# Mutating an antibody Fv against a putative bacterial GCN5-related N-acetyltransferase

Target, a putative bacterial GCN5-related N-acetyltransferase: MVIPTTLCTQRLTLEPLTLADTQAIYTIAKERQSIEDFQYVARSVDDVKAWLEPSYHEPTQLVWVIRKQGQTIGLFEVCFEAEYSDLEDKVCRIGYFLDFRHHNQGYATEVLLAVRDWLFRDTDVERIEAGVTLRNIPSYRVLEKAGFIREKIVEGNWEWYGKFYDSAYYFLTKISIL

Starting Fv, numbered sequentially along each chain: VH: QVQLVQSGAEVKKPGSSVKVSCKASGGDYDDPFISWVRQAPGQGLEWMGWIVYTSGTTNYAQKFQGRVIITADESSNTAYMELNSLKSEDTAVYYCAKKEWYYVEKDNKKRLKEKFIWGQGTMVTVSS VL: DIVLTQTPLSLPVSLGDQASISCRSSQSDENWPDYAEMHWYLQKPGQSPKLLIYKTSRRQSGVPDRFSGSGSGTDFTLKISRVEAEDLGVYFCSQTTRMGVFTFGAGTKLELK

The two are predicted to dock like this:
């Protein structure tokens, strides 16, 4: 069983999510720029609560809130396979959300490196996977800076308000960073 | 192992309401989500919503928003689904369902697995 | 919202045949924040749905190995290598999002010719 713990970076603290964080996440997610970046519409704090409740209760999901000097600026999620097979236990998928007001400061890369290192050092994970739409240049550049390799592009596999977007799929293995 | 036991069949008139109960018992690991799904005769399955019984947080399918109320009593591990303003097309079997997490041992390690448990179903007939 | 399209809606077979059922999702299961998981259920007359396959390809405990699931992204398949009488019924694909929203296909009736 992987147990979430507080992670510290040079400038940021990653603390395990609690439902007390719902309001802070809503304050970020309600902004029009966040809606466009994240492709998720939070109409009220209750929408965010419904969004976070599954991640908070699921034993295969680890979620941190990202804090700068006590201020919540985003979240980071790791999804493990809870399965009887050793192979699936060694792979996880990641995603993150950062307040646009804090973009272009290196924070996303800083967080990703810390979580990557923790996963390879302190868990059985051997492979980390991430999927991102190709329109989201900042997100896949963060993955590339952290050593992730683009594995494939899939055309038109993400629908948002009647538009179809291409996705890029990235991976990183433990051996790749030695 | 979790078991879900639902209340008995009901016959209702159009315009009335129905409240179906779902009691959960057993299990090694308690996931607090309970979902409601219905199936009209000869039709497919249709998700109605869920509740987290420990917090009361709900999420309703758009089709049922405004007509469905899902509640829970944490002390009795019982969830309720109330459907208002009944019409003949609401005639269906109503199921509760939940996910249960449990441990199995492999290679001297405990591994989490999941399974999905369904209640026996509650037939609700809406007729004049 | 996710739409699942199953094909075929009716699949007549003889016992011992191989059977294949397709499910197409309107949305990829591989993108954060709304990762989704594909499941397959069998419902026999008068019974609740029973889970056969979860997370695309994993057999639930007690499910025979003649059942297999595959797929990724938007396209998923359930196969039965040798149909037995106990396999007859209606098969549903289902997708559960990270946010706990269930979606079901319309069902495929597996029946004798």
């Amino acid at each position: 069983m992987v147990i979430p713990t507080t992670l510290c970076t040079q400038r940021l603290t990653l603390e395990p999510l609690t439902l007390a964080d719902t309001q802070a996440i809503y304050t970020i997610a309600k902004e029009r720029q966040s809606i466009e970046d994240f492709q998720y519409v939070a109409r009220s704090v209750d929408d965010v609560k419904a969004w976070l409740e599954p991640s908070y209760h699921e034993p295969t999901q680890l979620v941190w809130v990202i804090r700068k000097q006590g201020q919540t600026i985003g979240l980071f999620e790791v999804c493990f396979e809870a399965e009887y097979s050793d192979l699936e236990d060694k792979v996880c998928r990641i995603g993150y959300f950062l307040d646009f007001r804090h973009h272009n400061q290196g924070y996303a890369t800083e967080v990703l490196l810390a979580v990557r290192d923790w996963l390879f050092r302190d868990t059985d994970v051997e492979r980390i996977e991430a999927g991102v739409t190709l329109r989201n240049i900042p997100s896949y550049r963060v993955l590339e800076k952290a050593g992730f390799i683009r594995e494939k592009i899939v055309e038109g596999n993400w629908e948002w308000y009647g538009k179809f977007y291409d996705s890029a799929y990235y991976f990183l293995t433990k051996i790749s960073i030695l | 192992q979790v078991q879900l036991v639902q209340s008995g069949a009901e016959v209702k008139k159009p315009g009335s309401s129905v409240k179906v109960s779902c009691k959960a018992s057993g299990g090694d690991y308690d996931d607090p989500f309970i979902s409601w799904v219905r199936q009209a005769p000869g039709q497919g399955l249709e998700w109605m919503g869920w509740i987290v019984y420990t917090s009361g947080t709900t999420n309703y399918a758009q089709k049922f928003q405004g007509r469905v109320i899902i509640t829970a009593d944490e002390s009795s591990n019982t969830a309720y689904m109330e459907l208002n303003s009944l019409k003949s097309e609401d005639t269906a079997v109503y199921y509760c369902a939940k996910k249960e997490w449990y441990y199995v041992e492999k290679d001297n390690k405990k591994r989490l697995k999941e399974k999905f448990i369904w209640g026996q179903g509650t037939m609700v007939t809406v007729s004049s | 919202d996710i739409v699942l399209t199953q094909t075929p809606l009716s699949l007549p077979v003889s016992l011992g045949d191989q059977a294949s059922i397709s499910c197409r999702s309107s949305q990829s299961d591989e993108n954060w924040p709304d990762y989704a998981e594909m499941h397959w259920y069998l419902q026999k007359p008068g019974q609740s749905p029973k889970l056969l396959i979860y997370k695309t390809s994993r057999r639930q405990s007690g499910v025979p190995d003649r059942f297999s699931g595959s797929g990724s992204g938007t396209d998923f398949t359930l196969k039965i290598s040798r149909v037995e009488a106990e396999d007859l019924g209606v098969y549903f694909c289902s997708q559960t999002t990270r946010m706990g929203v269930f979606t079901f296909g319309a069902g495929t009736k597996l029946e004798l010719k």

All structures and changes in binding were computed, and none was measured.

## Step 1: heavy V52L + heavy K109T + light Y35P

In the computational screen, heavy V52L + heavy K109T + light Y35P was predicted to weaken binding greatly. No reliable pose emerged. Heavy Val52 had rested against target Glu53 and His57, while heavy Lys109 had no stable contact. Light Tyr35 had lain against target Cys79 and Arg93 and hydrogen-bonded to the Ile94 backbone. Proline could not supply that side-chain bond and may have distorted CDR-L1, though the three mutations could not be separated.

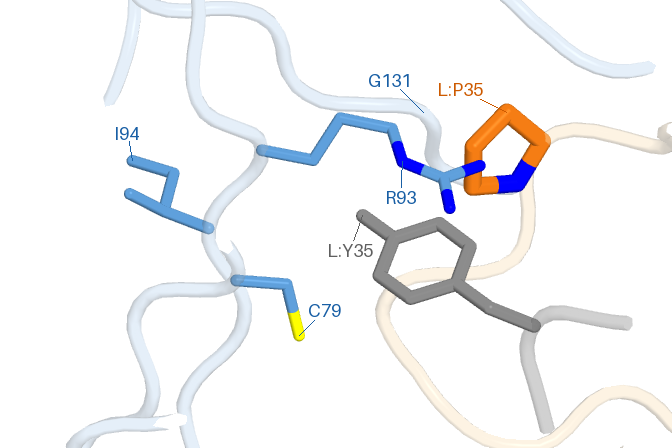
Light Y35P, laid onto the earlier pose near target Cys79, Arg93 and Ile94, with the old side chain gray, the new one orange and target residues blue. Dashes in these pictures mark polar contacts in a single prediction; the text follows the consensus of the predictions, so the two can differ.

## Step 2: light S28E + N31V + R58K

With light S28E + N31V + R58K, predicted binding went down. Light Glu28 still hydrogen-bonded to target Asn157 but lost serine's backbone pairing there and its bond to Tyr169. Light Val31 touched target Phe38, giving up asparagine's bonds to Ser167 and Tyr169. Light Lys58 kept the salt bridge to target Glu81 but not Glu88. Together, these polar losses probably explained the decline.

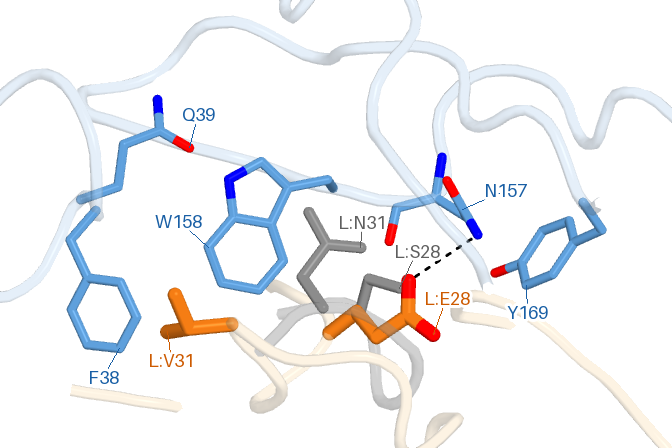
Light N31V + S28E near target Phe38, Asn157, Trp158 and Tyr169, with the old binder laid onto the new pose.

## Step 3: heavy V52A

Heavy V52A seemed to help predicted binding, and the variant became the working design. Alanine in this CDR-H2 position kept valine's contact with target Glu53 but no longer reached His57. Heavy Trp50 gained contact with target Pro54, and heavy Asp31 no longer sat near the like-charged target Glu58. The smaller side chain may have let the heavy chain settle better against this helix.

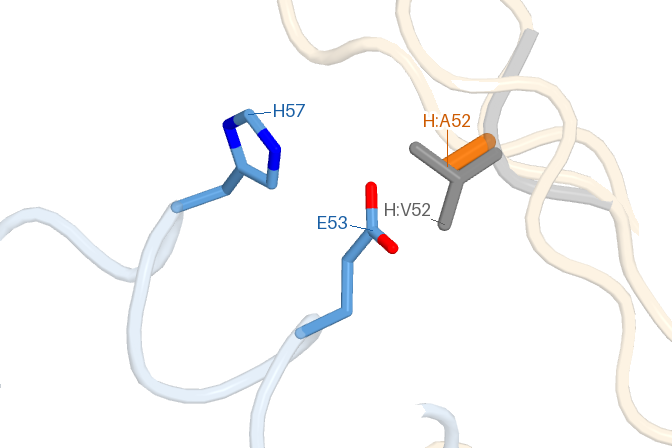
Heavy V52A beside target Glu53 and His57.

## Step 4: heavy W50L

The computed verdict on heavy W50L was much worse binding. Tryptophan had covered target Ala50 and Pro54, whereas leucine made no lasting contact. Nearby, heavy Thr57 slipped from target Lys49 and Glu53 toward Ala50. Leucine was probably too short to replace the broad indole ring on this nonpolar patch.

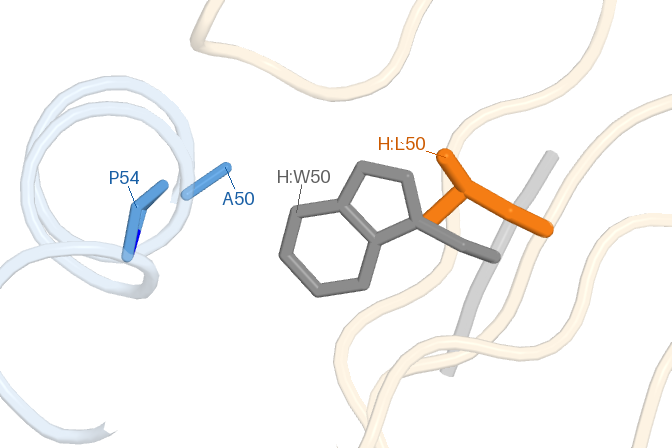
Heavy W50L beside target Ala50 and Pro54.

## Step 5: heavy Y29H + heavy F33Y + light S28R

Carrying heavy Y29H + heavy F33Y + light S28R, the modelled complex appeared far less stable than the working design. It had no dependable pose. Previously, heavy Tyr29 had touched target Pro59, heavy Phe33 had covered Glu53, Pro54 and His57, and light Ser28 had hydrogen-bonded to Asn157 and Tyr169. A new hydroxyl or a bulky arginine might have crowded these sites, but the cause remained unresolved.

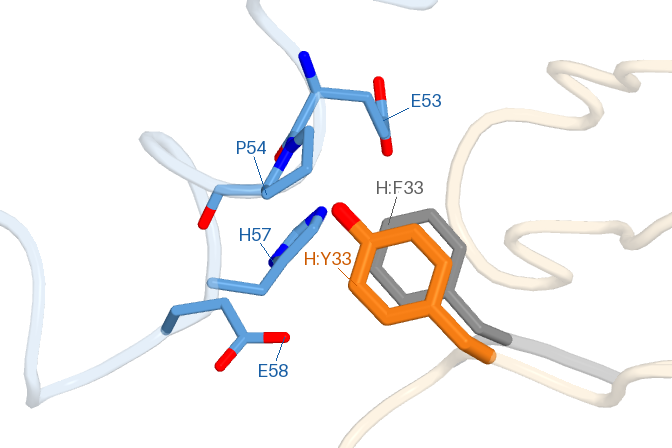
Heavy F33Y beside target Glu53, Pro54, His57 and Glu58.

## Step 6: heavy W101Y + heavy K113R + light D34Q

The screen predicted that heavy W101Y + heavy K113R + light D34Q would strengthen binding, and all three entered the working design. In CDR-H3, heavy Trp101 had lain along target Glu58, Pro59 and Thr60; tyrosine kept Pro59 and hydrogen-bonded to Glu58. Heavy Arg113 exchanged lysine's contact with target Glu83 for a salt bridge to Glu88. Light Gln34 settled against target Trp158, which aspartate had only grazed. Added polar pairing and one less negative charge plausibly suited this acidic surface, though the credit was shared.

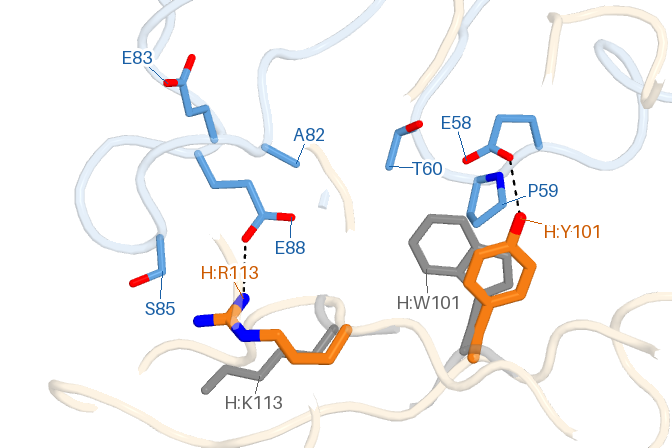
Heavy W101Y + K113R near target Glu58, Pro59, Thr60, Glu83 and Glu88.

## Step 7: heavy N59I

Heavy N59I sent predicted binding down. Both asparagine and isoleucine touched target Ala50, so the more hydrophobic side chain found no new partner. Small contacts were gained and lost elsewhere, including the loss of heavy Ala52's with target Glu53. These changes did not clearly explain the result.

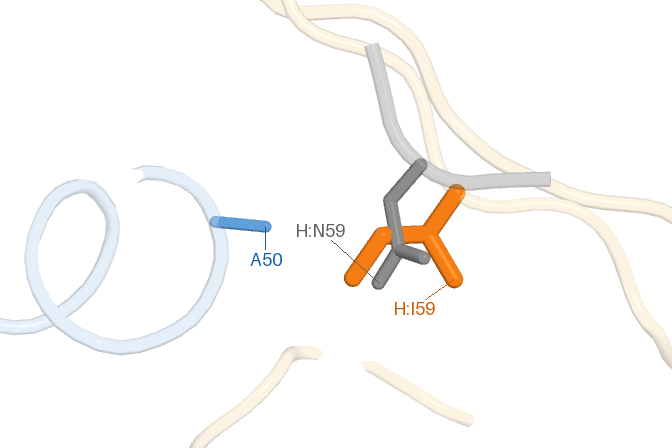
Heavy N59I beside target Ala50.

## Step 8: heavy S55Y

Heavy S55Y seemed to hurt binding badly in the model. Serine in CDR-H2 had hydrogen-bonded to target Glu53, whereas tyrosine reached over to Leu19 and lost that bond. Its hydroxyl presumably sat too far out to stand in for serine's, and the new hydrophobic contact did not compensate.

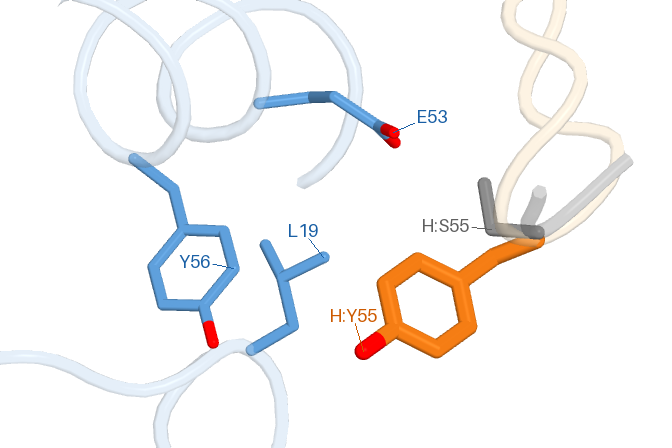
Heavy S55Y near target Leu19, Glu53 and Tyr56.

## Step 9: heavy F33P + S55D

For heavy F33P + S55D, the predicted verdict was that binding worsened. Heavy Pro33 only brushed target Glu53, where phenylalanine had also covered Pro54 and His57. Heavy Asp55 replaced a hydrogen bond to target Glu53 with a nearby like charge, and heavy Thr57 lost its bond to that glutamate too. Either lost packing or repulsion could have been responsible.

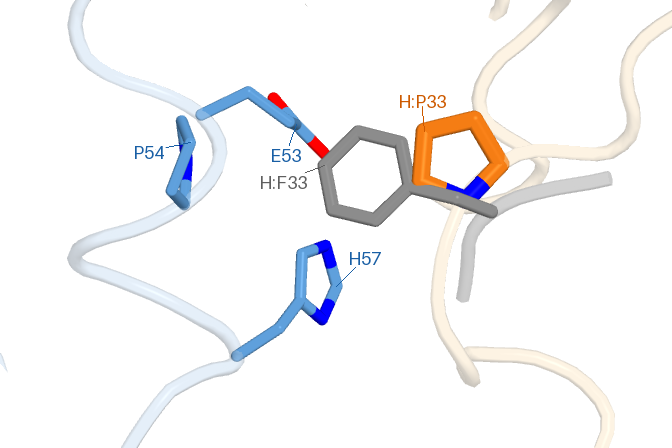
Heavy F33P beside target Glu53, Pro54 and His57.

## Step 10: light S57F

Carrying light S57F, the predicted complex appeared about as stable as the working design. Serine in CDR-L2 had no persistent partner, while phenylalanine lay against target Tyr84 and Ser85. Salt bridges to target Glu81 and Asp89 also appeared elsewhere. These additions brought no clear benefit, perhaps because the target loop was exposed, and the mutation was not kept.

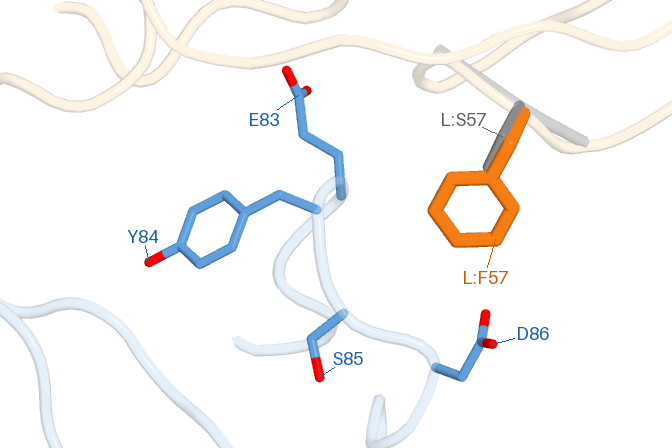
Light S57F near target Glu83, Tyr84, Ser85 and Asp86.

## Step 11: heavy W50V + light N31Q + light R98F

In the screen, heavy W50V + light N31Q + light R98F was predicted to weaken binding sharply. The pose could not be established. Heavy Trp50 had covered target Ala50 and Pro54, and light Asn31 had hydrogen-bonded to Ser167 and Tyr169. In CDR-L3, light Arg98 had lain against target Trp51, bonded to Ser55 and formed a salt bridge with Glu77. Phenylalanine could make neither polar interaction, although step 4 suggested that losing the tryptophan might alone have sufficed.

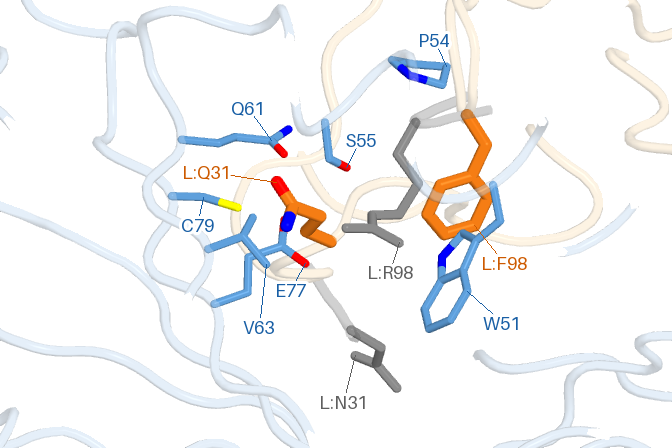
Light N31Q + R98F, laid onto the earlier pose, with target Trp51, Ser55 and Glu77 among the residues drawn.

## Step 12: heavy W50F + Y101M + R111N

With heavy W50F + Y101M + R111N, expected binding fell a long way. Heavy Phe50 kept target Ala50 but lost Pro54. Heavy Met101 only skimmed target His57, giving up tyrosine's Glu58 bond and Pro59 contact. Heavy residue 111 stayed at the fringe of the target's acidic loop as either side chain. Heavy Thr57 also lost target Glu53, suggesting a generally looser hold on the helix.

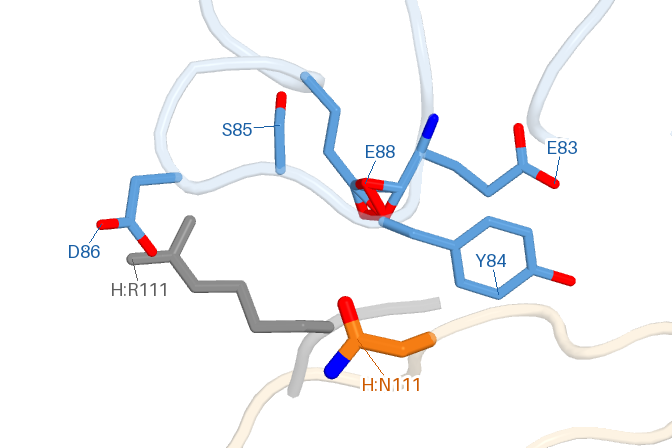
Heavy R111N near target Glu83, Tyr84, Ser85, Asp86 and Glu88.

## Step 13: heavy R113L + light R58S + light R98A

Heavy R113L + light R58S + light R98A seemed very harmful to predicted binding. Heavy Leu113 and light Ser58 both lost salt bridges to target Glu88, and the latter also lost a bond to the Ala82 backbone. Light Ala98 scarcely reached target Tyr40 and Trp51, leaving arginine's partners Ser55 and Glu77 behind. The pose moved and CDR-L1 lost hydrogen bonds. Removing so much positive charge was the likely problem, though no single arginine was isolated.

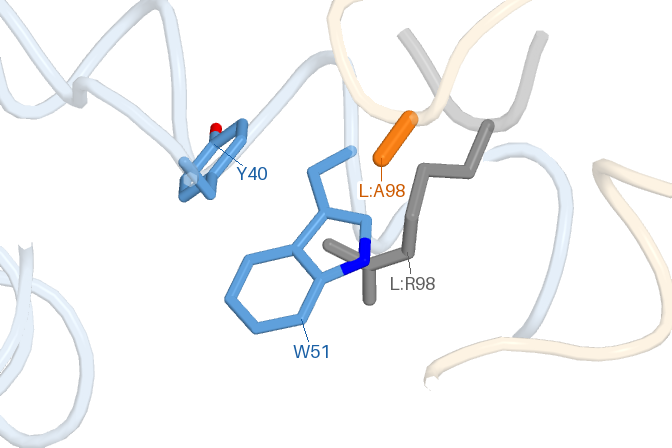
Light R98A near target Tyr40 and Trp51, with the old binder laid onto the new pose.

## Step 14: heavy Y101F + heavy R111N + light P33V

The modelled verdict on heavy Y101F + heavy R111N + light P33V was poorer binding. Heavy Phe101 kept target Pro59 but, lacking a hydroxyl, lost the Glu58 bond. Heavy Asn111 remained peripheral. Light Pro33 had only grazed target Phe38, whereas valine lay across the strands at Glu77 to Cys79, Ile94 and Gly95. Meanwhile, light Trp32 lost its bond to target Glu77. The extra packing apparently did not offset the combined losses.

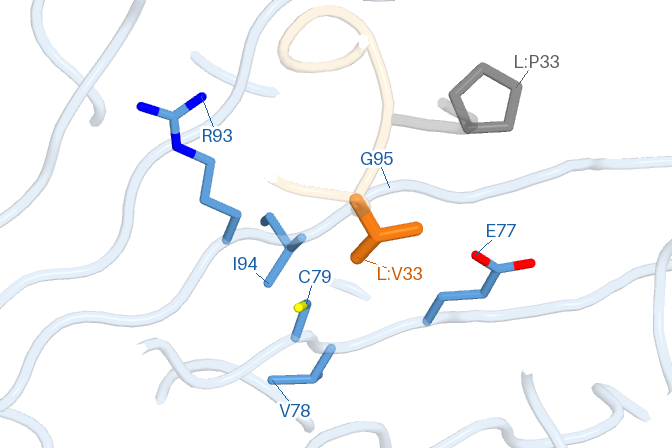
Light P33V near target Glu77, Val78, Cys79, Ile94 and Gly95, with the old binder laid onto the new pose.

## Step 15: light W32F

Carrying light W32F, the computed complex appeared roughly as stable as the working design. Tryptophan had nestled among target Phe38, Trp51, Leu75 and Gly95 to Phe97, hydrogen-bonding to Glu77. In a shifted pose, phenylalanine lay against target Glu77 to Cys79, Arg93 and Ile94. CDR-L1 seemed able to seat an aromatic ring in more than one way. The working design kept tryptophan.

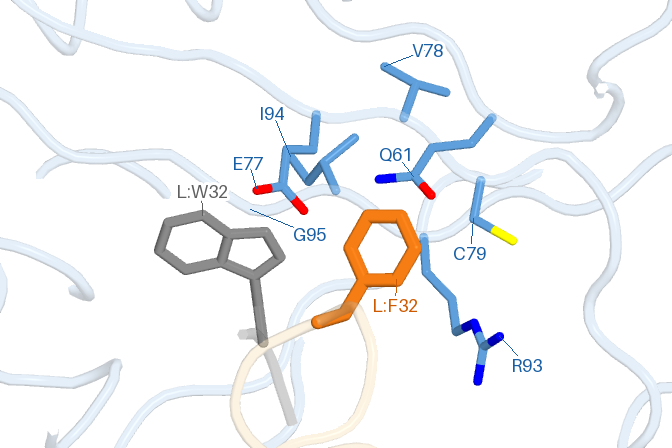
Light W32F near target Glu77, Val78, Cys79, Arg93 and Ile94.

## Step 16: heavy W50F

Screened alone, heavy W50F was predicted to weaken binding greatly. Phenylalanine made only glancing contact with target Ala50 and Pro54, both of which tryptophan had covered. This mutation could therefore have accounted for the decline in step 12. Together with the leucine variant, it suggested that the site needed the full reach of the indole.

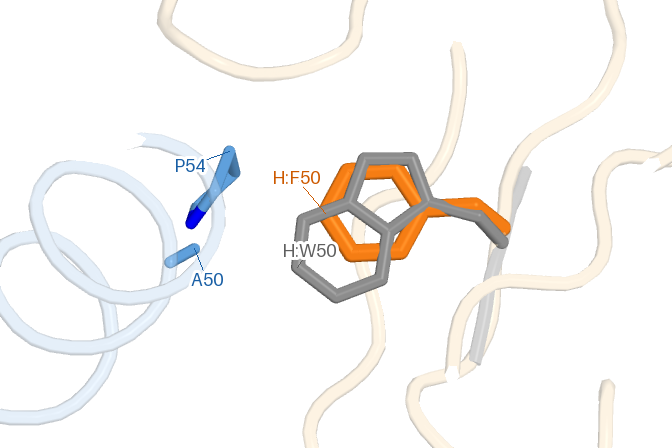
Heavy W50F beside target Ala50 and Pro54.

## Step 17: light Y35R + G100L

With light Y35R + G100L, predicted binding went up, and both were carried forward. Light Arg35 gave up tyrosine's contact with target Cys79 and its bond to the Ile94 backbone, but stayed against Arg93 and formed a salt bridge with Glu81. Light Leu100 rested on target Pro54, which glycine had hardly reached. CDR-L1 also rearranged: light Pro33 met target Glu77, Cys79 and Ile94, while light Trp32 lost its Glu77 bond. Charge pairing and fuller cover of the helix may both have contributed.

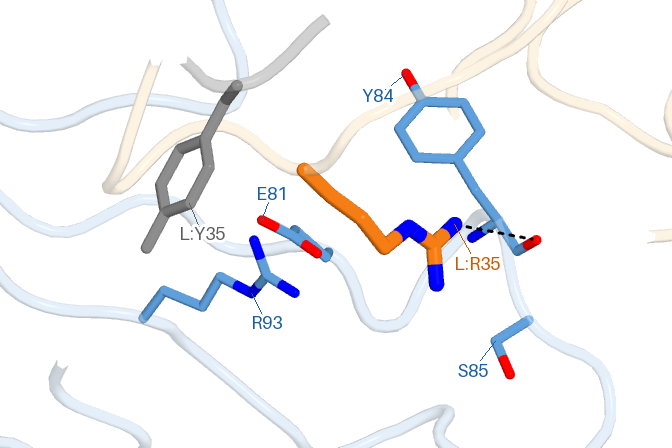
Light Y35R near target Glu81, Tyr84, Ser85 and Arg93, with the old binder laid onto the new pose.

## The final design

The best design came from step 17 and carried heavy V52A + W101Y + K113R and light D34Q + Y35R + G100L. It was predicted to bind far better than the starting Fv, with a confidently modelled interface.

Final sequence: VH: QVQLVQSGAEVKKPGSSVKVSCKASGGDYDDPFISWVRQAPGQGLEWMGWIAYTSGTTNYAQKFQGRVIITADESSNTAYMELNSLKSEDTAVYYCAKKEYYYVEKDNKKRLREKFIWGQGTMVTVSS VL: DIVLTQTPLSLPVSLGDQASISCRSSQSDENWPQRAEMHWYLQKPGQSPKLLIYKTSRRQSGVPDRFSGSGSGTDFTLKISRVEAEDLGVYFCSQTTRMLVFTFGAGTKLELK

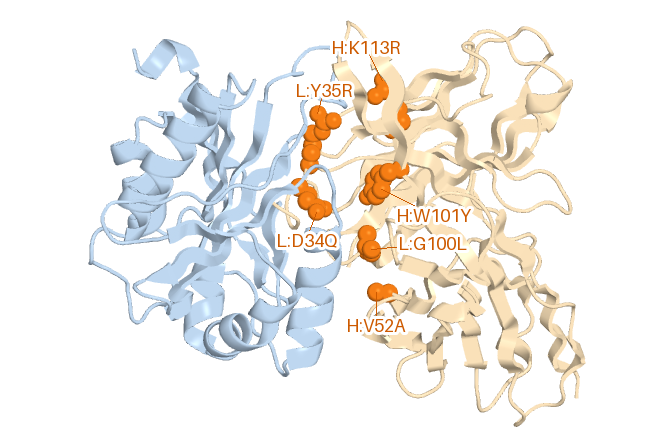
The whole final complex, with the target pale blue, the binder pale orange and side chains that differ from the start as orange spheres.

## What this target wants from a binder

The predictions favored a close fit to the target helix from Lys49 to His57. The clearest single-mutation evidence supported tryptophan at heavy 50 over target Ala50 and Pro54, a small alanine at heavy 52, and serine at heavy 55 bonding to target Glu53. Heavy Phe33 and light Leu100 added nonpolar cover, heavy Thr57 also bonded to target Glu53, and heavy Tyr101 paired a ring on target Pro59 with a hydroxyl for Glu58.

On the target's strands, the models favored an aromatic residue at light 32. The final tryptophan lay among target Arg93, Glu129 to Gly131, Trp158 and Tyr169, with light Pro33 and Gln34 against Cys79. Positive side chains appeared to suit the acidic patches, notably light Arg98 at target Glu77 and light Arg35 at Glu81, although both were tested only in combinations.

The predictions argued against shrinking heavy Trp50, placing a bulky or acidic residue at heavy 55, or stripping the arginines that faced target glutamates. Extra hydrophobicity at heavy 59 or light 57 brought no predicted gain.